Scientist: What is the target?

Colleague: The endoribonuclease YbeY from Candidatus Mycoplasma haemohominis. The site includes an exposed strand, nearby helices and a loop.

Scientist: The target sequence is: MDNYLERIFLIFLNRFNLINRKLFVEIGIFEADVIRKLNKRYRGKDLETDVLSFPMEPQSGEKLLGAVYFCYSIIENKYEDVLFGFCFLFAHSLLHLIGYEHNEEMFSIQDEIIREVFE

The starting binder, a nanobody, is: QVQLVESGGGLVQAGGSLRLSCAASGFLSNIDRMRWYRQAPGKEREWVAAIYVSDGSTYYADSVKGRFTISRDNAKNTVYLQMNSLKPEDTAVYYCNVLEKRTPYLYLGYWGQGTQVTVSA

Computed backbone of the complex, before any changes:
């Protein structure tokens, strides 16, 4: 799984010209009650995942893009292929982290990233 | 499974001191850094301090520099926050966080349940 998520992140960074920004991403795999405690602004639109931005410690050139937290039980129940489910939702979450809302453009970009990873 | 358990919180008068501990249990293969965050009522969670495993370097938020010290027990997966000269504005739930490096771009985060610190005037 880590290899696929890293490939998605790299494709995402290239598409948005962010590859040279020394960005990294945090992931977490939790249940919904834990995610709600971590983010009181839980949006309710994406039950399978949530995204957070935390201020980071200063470090030369290194930047955290944000955090993507997966609700494992919901993903396992919704997706026949759990690996695909994580990949699909990760691409989705990365787009939210840079400010996309649910619309045709976001979903089109998400689909393009997923096709590139699995081709 | 990894669990992080914070302890050492409580009620203290302004100017006092507390020492927080965070013990990690379970298997952690590649700890990159350990961090403290805090969250006051009605506010966003904020970073307080970090310690890097590789070289022991430490970093602090401006609001706590000179008053708080992060440290680590190298023989145990335990991180500490020594809090001196406490102020009412330090009142918050304090959270332990651990980042495990999975790839050059991808870290897995672990969070504790938090410990309450209350500083009275």
């Amino acid at each position: 799984m880590d290899n696929y998520l890293e490939r998605i992140f790299l494709i995402f960074l290239n598409r948005f010209n962010l590859i040279n920004r020394k960005l990294f991403v945090e992931i977490g795999i939790f249940e919904a009650d834990v995610i709600r405690k971590l983010n009181k602004r839980y949006r309710g639109k994406d039950l399978e995942t949530d995204v957070l931005s935390f201020p980071m410690e200063p470090q030369s050139g290194e930047k955290l893009l944000g955090a993507v937290y997966f609700c494992y039980s919901i993903i396992e129940n919704k997706y026949e292929d759990v690996l695909f489910g994580f990949c699909f939702l990760f691409a989705h979450s990365l787009l939210h982290l840079i400010g996309y809302e649910h619309n045709e453009e976001m979903f089109s970009i998400q689909d393009e990233i997923i096709r590139e990873v699995f081709e | 499974q990894v669990q992080l358990v914070e302890s050492g919180g409580g009620l203290v008068q302004a100017g006092g001191s507390l020492r927080l501990s965070c013990a990690a249990s379970g298997f952690l293969s590649n700890i990159d850094r350990m961090r403290w965050y805090r969250q006051a009522p009605g506010k966003e969670r904020e970073w307080v301090a970090a310690i890097y495993v590789s070289d022991g370097s430490t970093y602090y938020a401006d609001s706590v520099k000179g008053r708080f010290t992060i440290s680590r027990d190298n023989a145990k997966n335990t991180v500490y926050l020594q809090m001196n000269s406490l102020k009412p504005e330090d009142t918050a739930v304090y959270y332990c966080n651990v980042l495990e490096k999975r790839t050059p771009y991808l870290y897995l985060g672990y969070w504790g349940q938090g410990t309450q610190v209350t500083v009275s005037a």

Colleague: Numbering runs sequentially along each chain, with no antibody scheme. Every structure and binding outcome here is computed, not measured.

Scientist: The binder's Leu99, in CDR3, rests against target Glu26. Is predicted binding worse or better with leucine 99 to valine?

Colleague: Worse. Valine still touches Glu26, and binder Tyr107 joins it, so the contacts don't explain the drop.

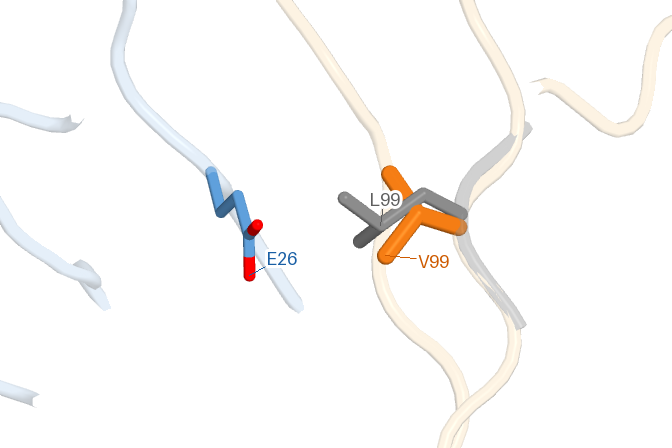
Leucine 99 to valine beside Glu26, with old side chains gray, new ones orange and target residues blue. Throughout, dashed lines are the polar contacts of just the one model drawn; the text follows the consensus of the predictions, so the two can differ.

Scientist: Binder Arg35, in CDR1, pairs with target Glu26 and Glu57. In CDR3, Tyr105 covers target Glu6, Phe9, Leu10 and Leu13, while Leu106 meets Leu5, Glu6 and Ile27. Would combining arginine 35 to histidine, tyrosine 105 to leucine and leucine 106 to phenylalanine give a better predicted binder?

Colleague: No, a far worse one, with no reliable placement on the target. Losing the salt bridges could matter, but no single change can be blamed.

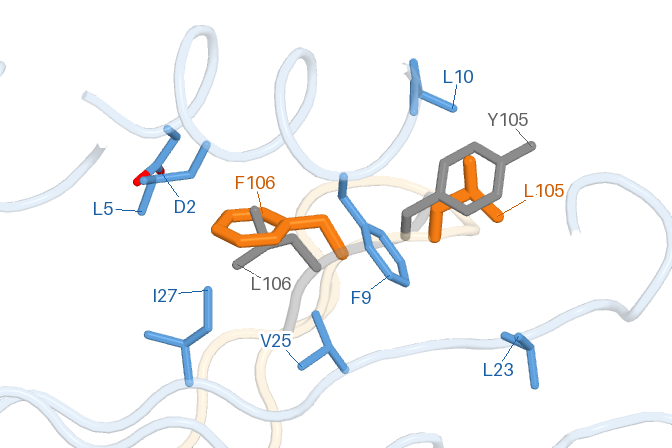
Tyrosine 105 to leucine and leucine 106 to phenylalanine, near target Leu5, Phe9, Leu10 and Ile27.

Scientist: Tyr105 also makes a backbone hydrogen bond with target Val25. Would the tyrosine 105 to lysine variant be expected to bind less well than the parent sequence?

Colleague: No, about as well. Lysine keeps that bond, hydrogen-bonds to Glu6 and lies against Phe9, Leu10 and Leu13. Its long carbon chain probably substitutes for the ring.

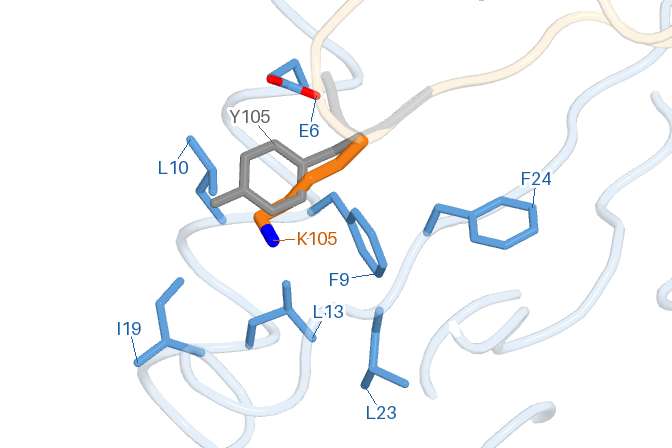
Tyrosine 105 to lysine among target Glu6, Phe9, Leu10 and Leu13.

Scientist: Arg102, in CDR3, forms a salt bridge with target Asp2. Is the arginine 102 to asparagine variant predicted to be tighter or looser?

Colleague: Much looser, with no dependable binding geometry. Asparagine is short and neutral, so the charge pair may be an important anchor.

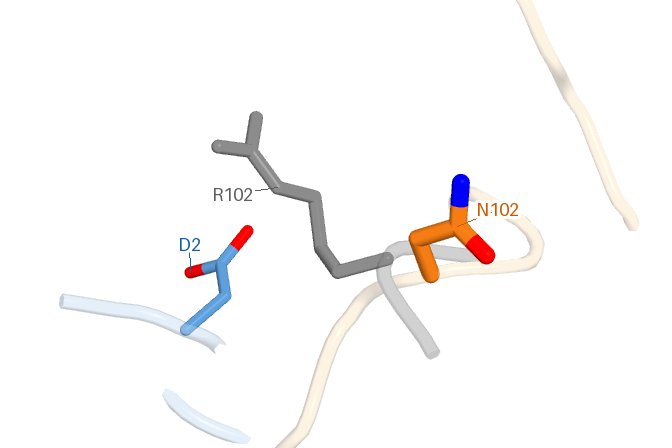
Arginine 102 to asparagine near target Asp2, with the variant overlaid on the earlier pose.

Scientist: Back to Leu106, against target Leu5, Glu6 and Ile27. Does leucine 106 to proline make a better or worse predicted binder?

Colleague: A far worse one, again without a convincing complex. Proline restricts the backbone and may distort the stretch that pairs with the target strand.

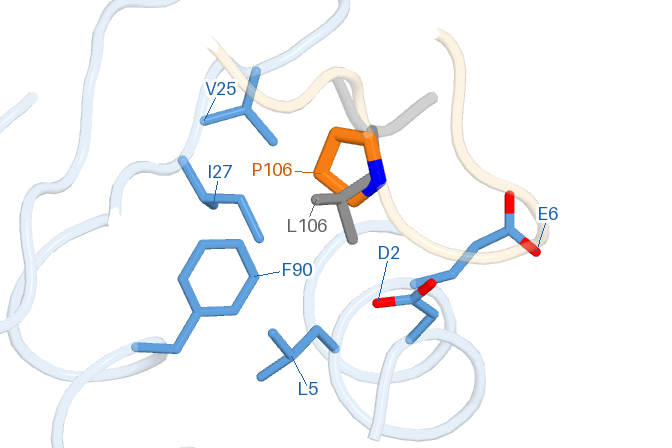
Leucine 106 to proline, overlaid on the earlier pose near target Leu5, Glu6 and Ile27.

Scientist: Tyr107, in CDR3, lies on target Phe24 and makes backbone bonds with Val25 and Ile27. Is modelled binding worse or better with tyrosine 107 to valine?

Colleague: Far worse. The backbone bonds survive, but valine touches Glu26 instead of Phe24. Elsewhere, salt bridges to target Glu57 and packing on Phe54 disappear. The ring probably helps seat the whole binder.

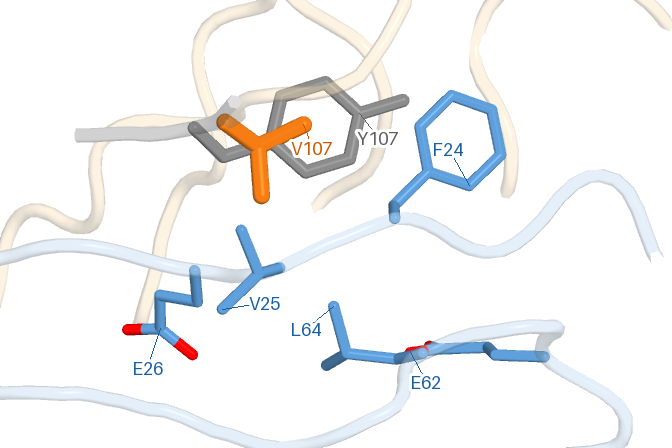
Tyrosine 107 to valine beside target Phe24, Val25 and Glu26.

Scientist: Pro104, in CDR3, only grazes target Glu6. Would proline 104 to valine give a better predicted binder?

Colleague: No, an equivalent one. Valine just brushes Glu6 and Phe24, so this position seems peripheral.

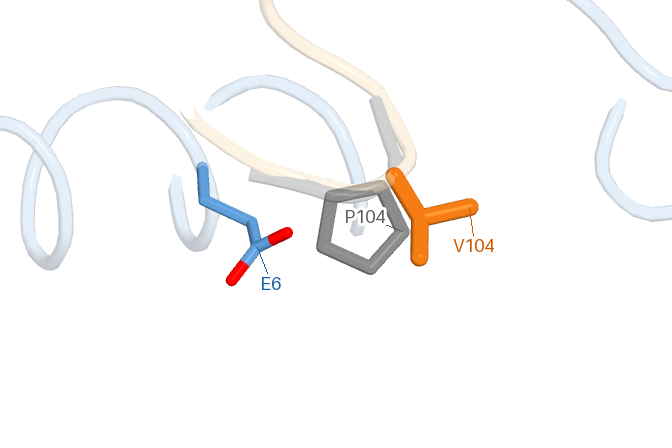
Proline 104 to valine near target Glu6.

Scientist: Gly109, in CDR3, makes a backbone bond with target Ile27. Would the glycine 109 to serine variant be expected to bind less well?

Colleague: No, better, and it becomes the parent sequence. Serine keeps that bond and both packs against and hydrogen-bonds to target Glu26. A small hydroxyl likely suits that carboxylate, although binder Tyr52 loses touch with target Gln59.

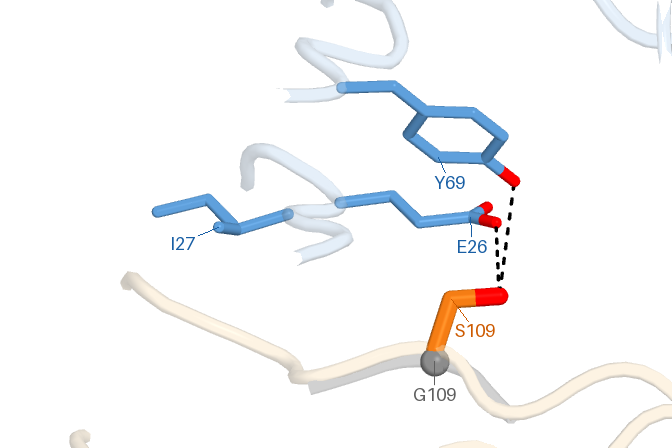
Glycine 109 to serine beside target Glu26, Ile27 and Tyr69.

Scientist: Leu106 now touches target Asp2, Leu5 and Glu6. Is the leucine 106 to isoleucine variant predicted to be tighter or looser?

Colleague: Neither; it matches the parent sequence. Isoleucine meets Leu5, Glu6, Ile27 and Phe90, and this largely hydrophobic patch seems to accept either shape.

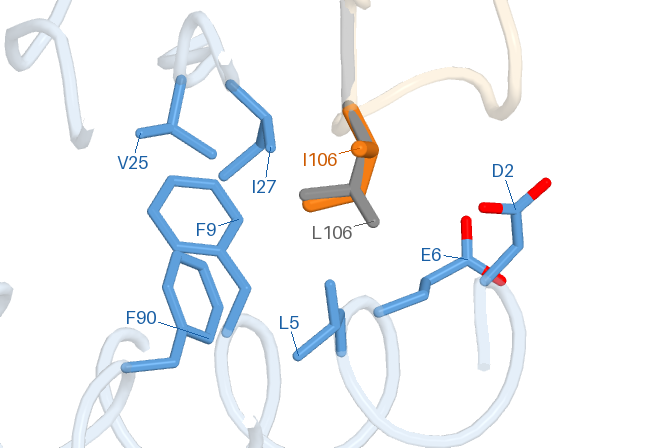
Leucine 106 to isoleucine among target Leu5, Glu6, Ile27 and Phe90.

Scientist: Binder Tyr59, in CDR2, leans on target Gln59. Does tyrosine 59 to phenylalanine make a better or worse predicted binder?

Colleague: Neither; it stays comparable. The ring touches target Pro58 instead, and the hydroxyl appears dispensable.

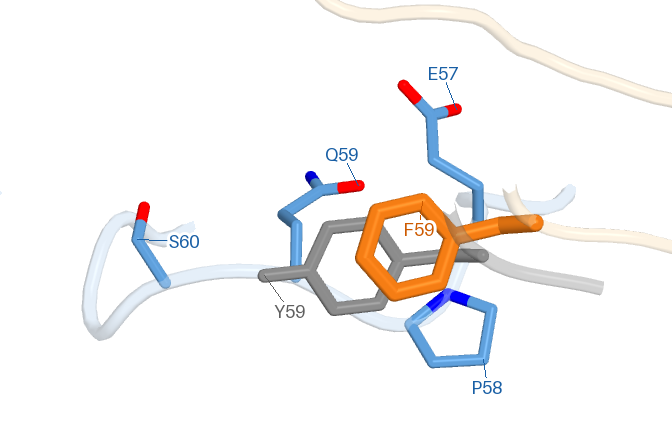
Tyrosine 59 to phenylalanine beside target Pro58 and Gln59.

Scientist: Ser109 has that hydrogen bond to target Glu26. Is predicted binding worse or better with serine 109 to valine?

Colleague: Worse. Valine keeps the backbone bond and contacts target Glu26 and Tyr69, but its side chain cannot hydrogen-bond. That probably costs it, as may the binder framework's lost contact with target Leu38.

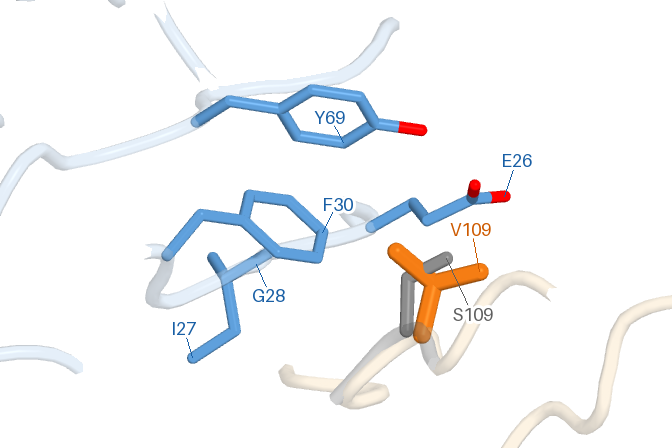
Serine 109 to valine near target Glu26, Ile27 and Tyr69.

Scientist: Tyr52, in CDR2, hydrogen-bonds to target Glu57. Leu106 meets target Asp2, Leu5 and Glu6, and its CDR3 neighbour Leu108 touches Ile27. Would tyrosine 52 to arginine, leucine 106 to isoleucine and leucine 108 to tyrosine together give a better predicted binder?

Colleague: Yes, and all three enter the parent sequence. Arg52 pairs with target Glu62, and Ile106 sits on Leu5 and Glu6. Tyr108 spreads over Ile27 and Ile29 and hydrogen-bonds to Asp2, suiting a hydrophobic patch with an acidic rim. Isoleucine alone makes little difference, which points toward the other changes without separating them.

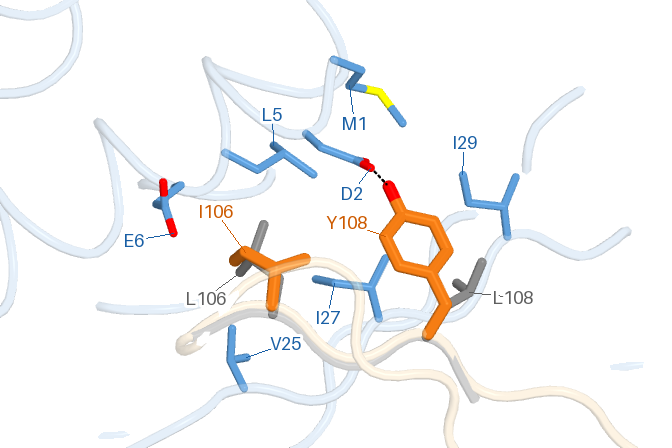
Leucine 106 to isoleucine and leucine 108 to tyrosine, near target Asp2, Leu5, Ile27 and Ile29.

Scientist: Arg33, in CDR1, now hydrogen-bonds to target Gln59 and pairs with Glu62. Ser54, in CDR2, has no lasting contact, and Tyr107 lies on target Phe24. Would a variant with arginine 33 to serine, serine 54 to alanine and tyrosine 107 to phenylalanine be expected to bind less well?

Colleague: No, about as well. Ser33 and Ala54 have no stable partners, while Phe107 keeps the tyrosine's contacts. Binder Lys101 picks up Glu62, possibly compensating.

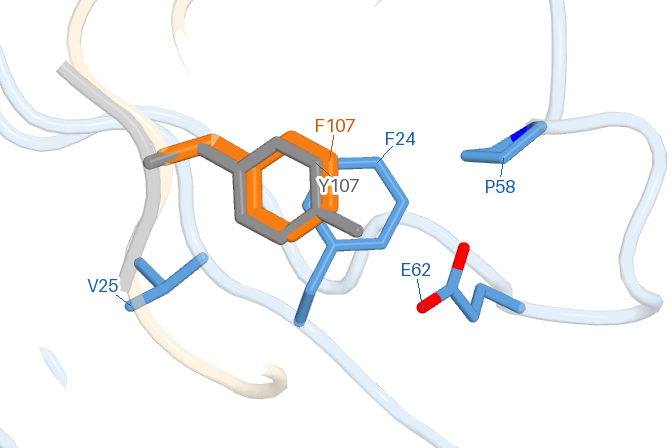
Tyrosine 107 to phenylalanine beside target Phe24 and Val25.

Scientist: Leu99 and Ser109 both contact target Glu26, and Arg102 pairs with Asp2. With leucine 99 to valine, arginine 102 to valine and serine 109 to tyrosine, is the variant predicted to be tighter or looser?

Colleague: Much looser, with no trustworthy placement. Each position has already suffered from a single substitution, so any of them could contribute.

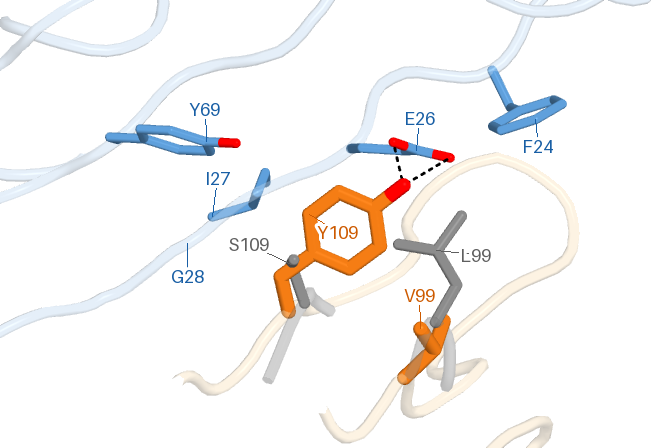
Serine 109 to tyrosine and leucine 99 to valine, near target Phe24, Glu26 and Tyr69.

Scientist: Lys101, in CDR3, has no consistent target contact in the parent sequence. Does lysine 101 to arginine make a better or worse predicted binder?

Colleague: Neither. Arginine keeps the charge and also finds no regular partner.

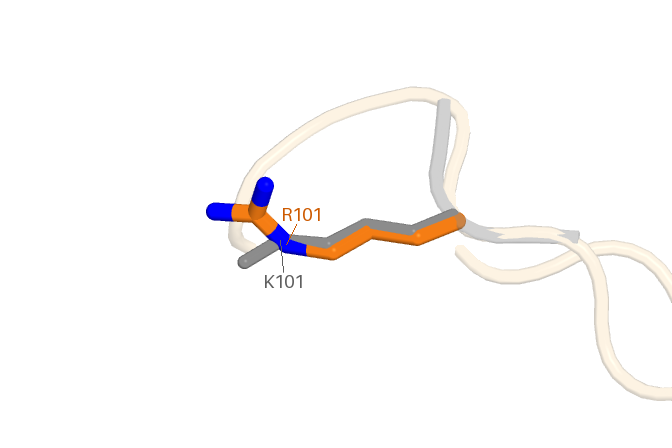
Lysine 101 to arginine, with no target residue near enough to draw.

Scientist: Arg33 still engages target Gln59 and Glu62. Is modelled binding worse or better with arginine 33 to serine alone?

Colleague: Neither; essentially unchanged. Serine gives up those contacts, suggesting they add little net benefit.

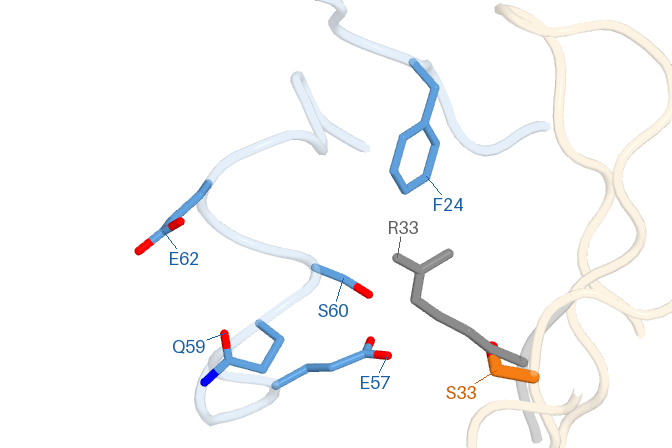
Arginine 33 to serine near target Gln59, Ser60 and Glu62.

Scientist: From the same arginine, would arginine 33 to isoleucine give a better predicted binder?

Colleague: Yes, and it becomes the parent sequence. Isoleucine packs against target Phe24. Since serine brings no gain, the benefit likely comes from this hydrophobic contact rather than from removing the charge.

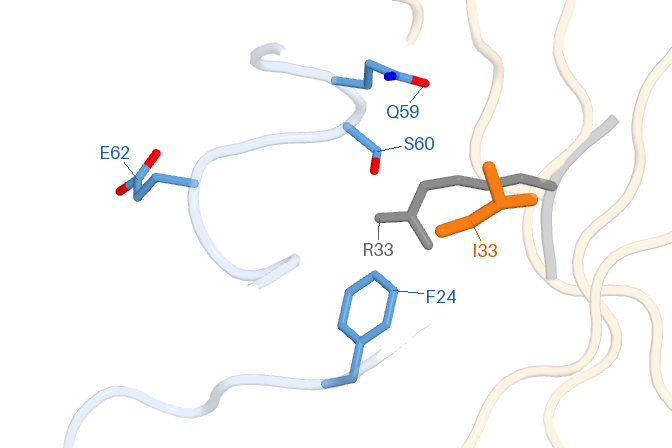
Arginine 33 to isoleucine near target Phe24, Gln59 and Glu62.

Scientist: Tyr107 also lies on Phe24. Would the tyrosine 107 to phenylalanine variant be expected to bind less well?

Colleague: No, about as well. The packing and backbone bonds persist. Given valine's result, the ring seems to matter and the hydroxyl does not.

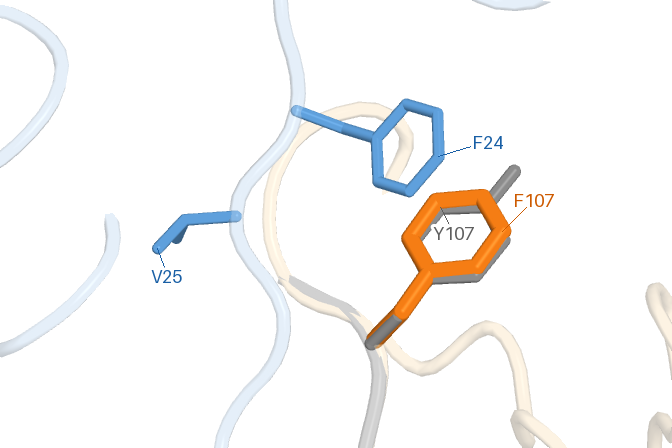
Tyrosine 107 to phenylalanine against target Phe24 and Val25.

Scientist: Tyr105 still covers target Glu6, Phe9, Leu10 and Leu13. Is the tyrosine 105 to glutamate variant predicted to be tighter or looser?

Colleague: Neither, despite putting a negative charge near Glu6. Glutamate keeps Phe9, Leu10 and the backbone bond to Val25. With lysine also tolerated, that bond and some packing probably matter more than charge.

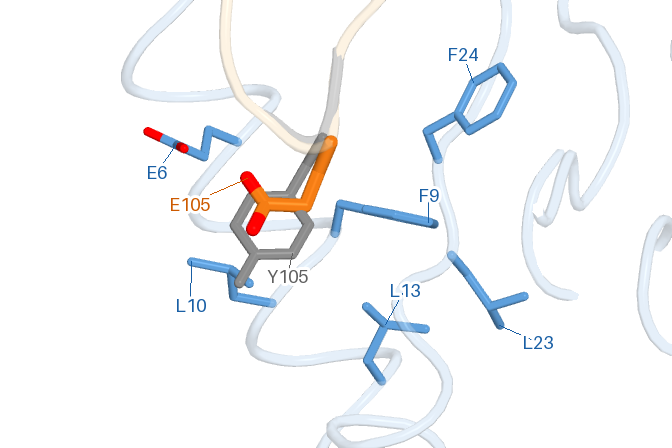
Tyrosine 105 to glutamate among target Glu6, Phe9, Leu10 and Leu13.

Scientist: Which design is best overall?

Colleague: The one carrying arginine 33 to isoleucine, tyrosine 52 to arginine, leucine 106 to isoleucine, leucine 108 to tyrosine and glycine 109 to serine. It is predicted to bind far better than the start, with a confidently modelled interface.

Its sequence is: QVQLVESGGGLVQAGGSLRLSCAASGFLSNIDIMRWYRQAPGKEREWVAAIRVSDGSTYYADSVKGRFTISRDNAKNTVYLQMNSLKPEDTAVYYCNVLEKRTPYIYYSYWGQGTQVTVSA

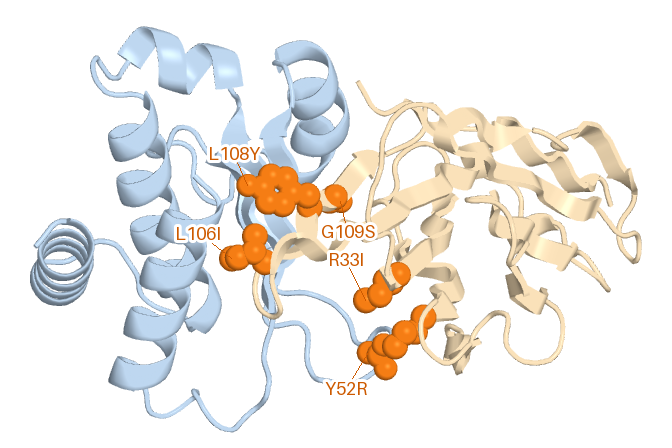
The final complex, with the target pale blue, the binder pale orange and changed side chains as orange spheres.

Scientist: So what does this target want from a binder?

Colleague: The predictions favor a CDR3 whose backbone, at 105, 107 and 109, pairs with target Val25 and Ile27. Target Phe24 suits an aromatic ring at binder 107 and isoleucine at 33. Target Glu26 suits a small hydrogen-bond donor at 109, with Leu99 and Arg35 alongside. Keep Arg102 for target Asp2, and leucine or isoleucine at 106 against the helix.

Tyr108 fits target Asp2, Ile27 and Ile29, though its contribution is never isolated. Neither is that of Arg52, whose salt bridge is absent from the final interface. Binder positions 59, 101, 104 and 105 tolerate the single changes tried. The predictions argue against proline at 106, asparagine at 102 and valine at 99, 107 or 109.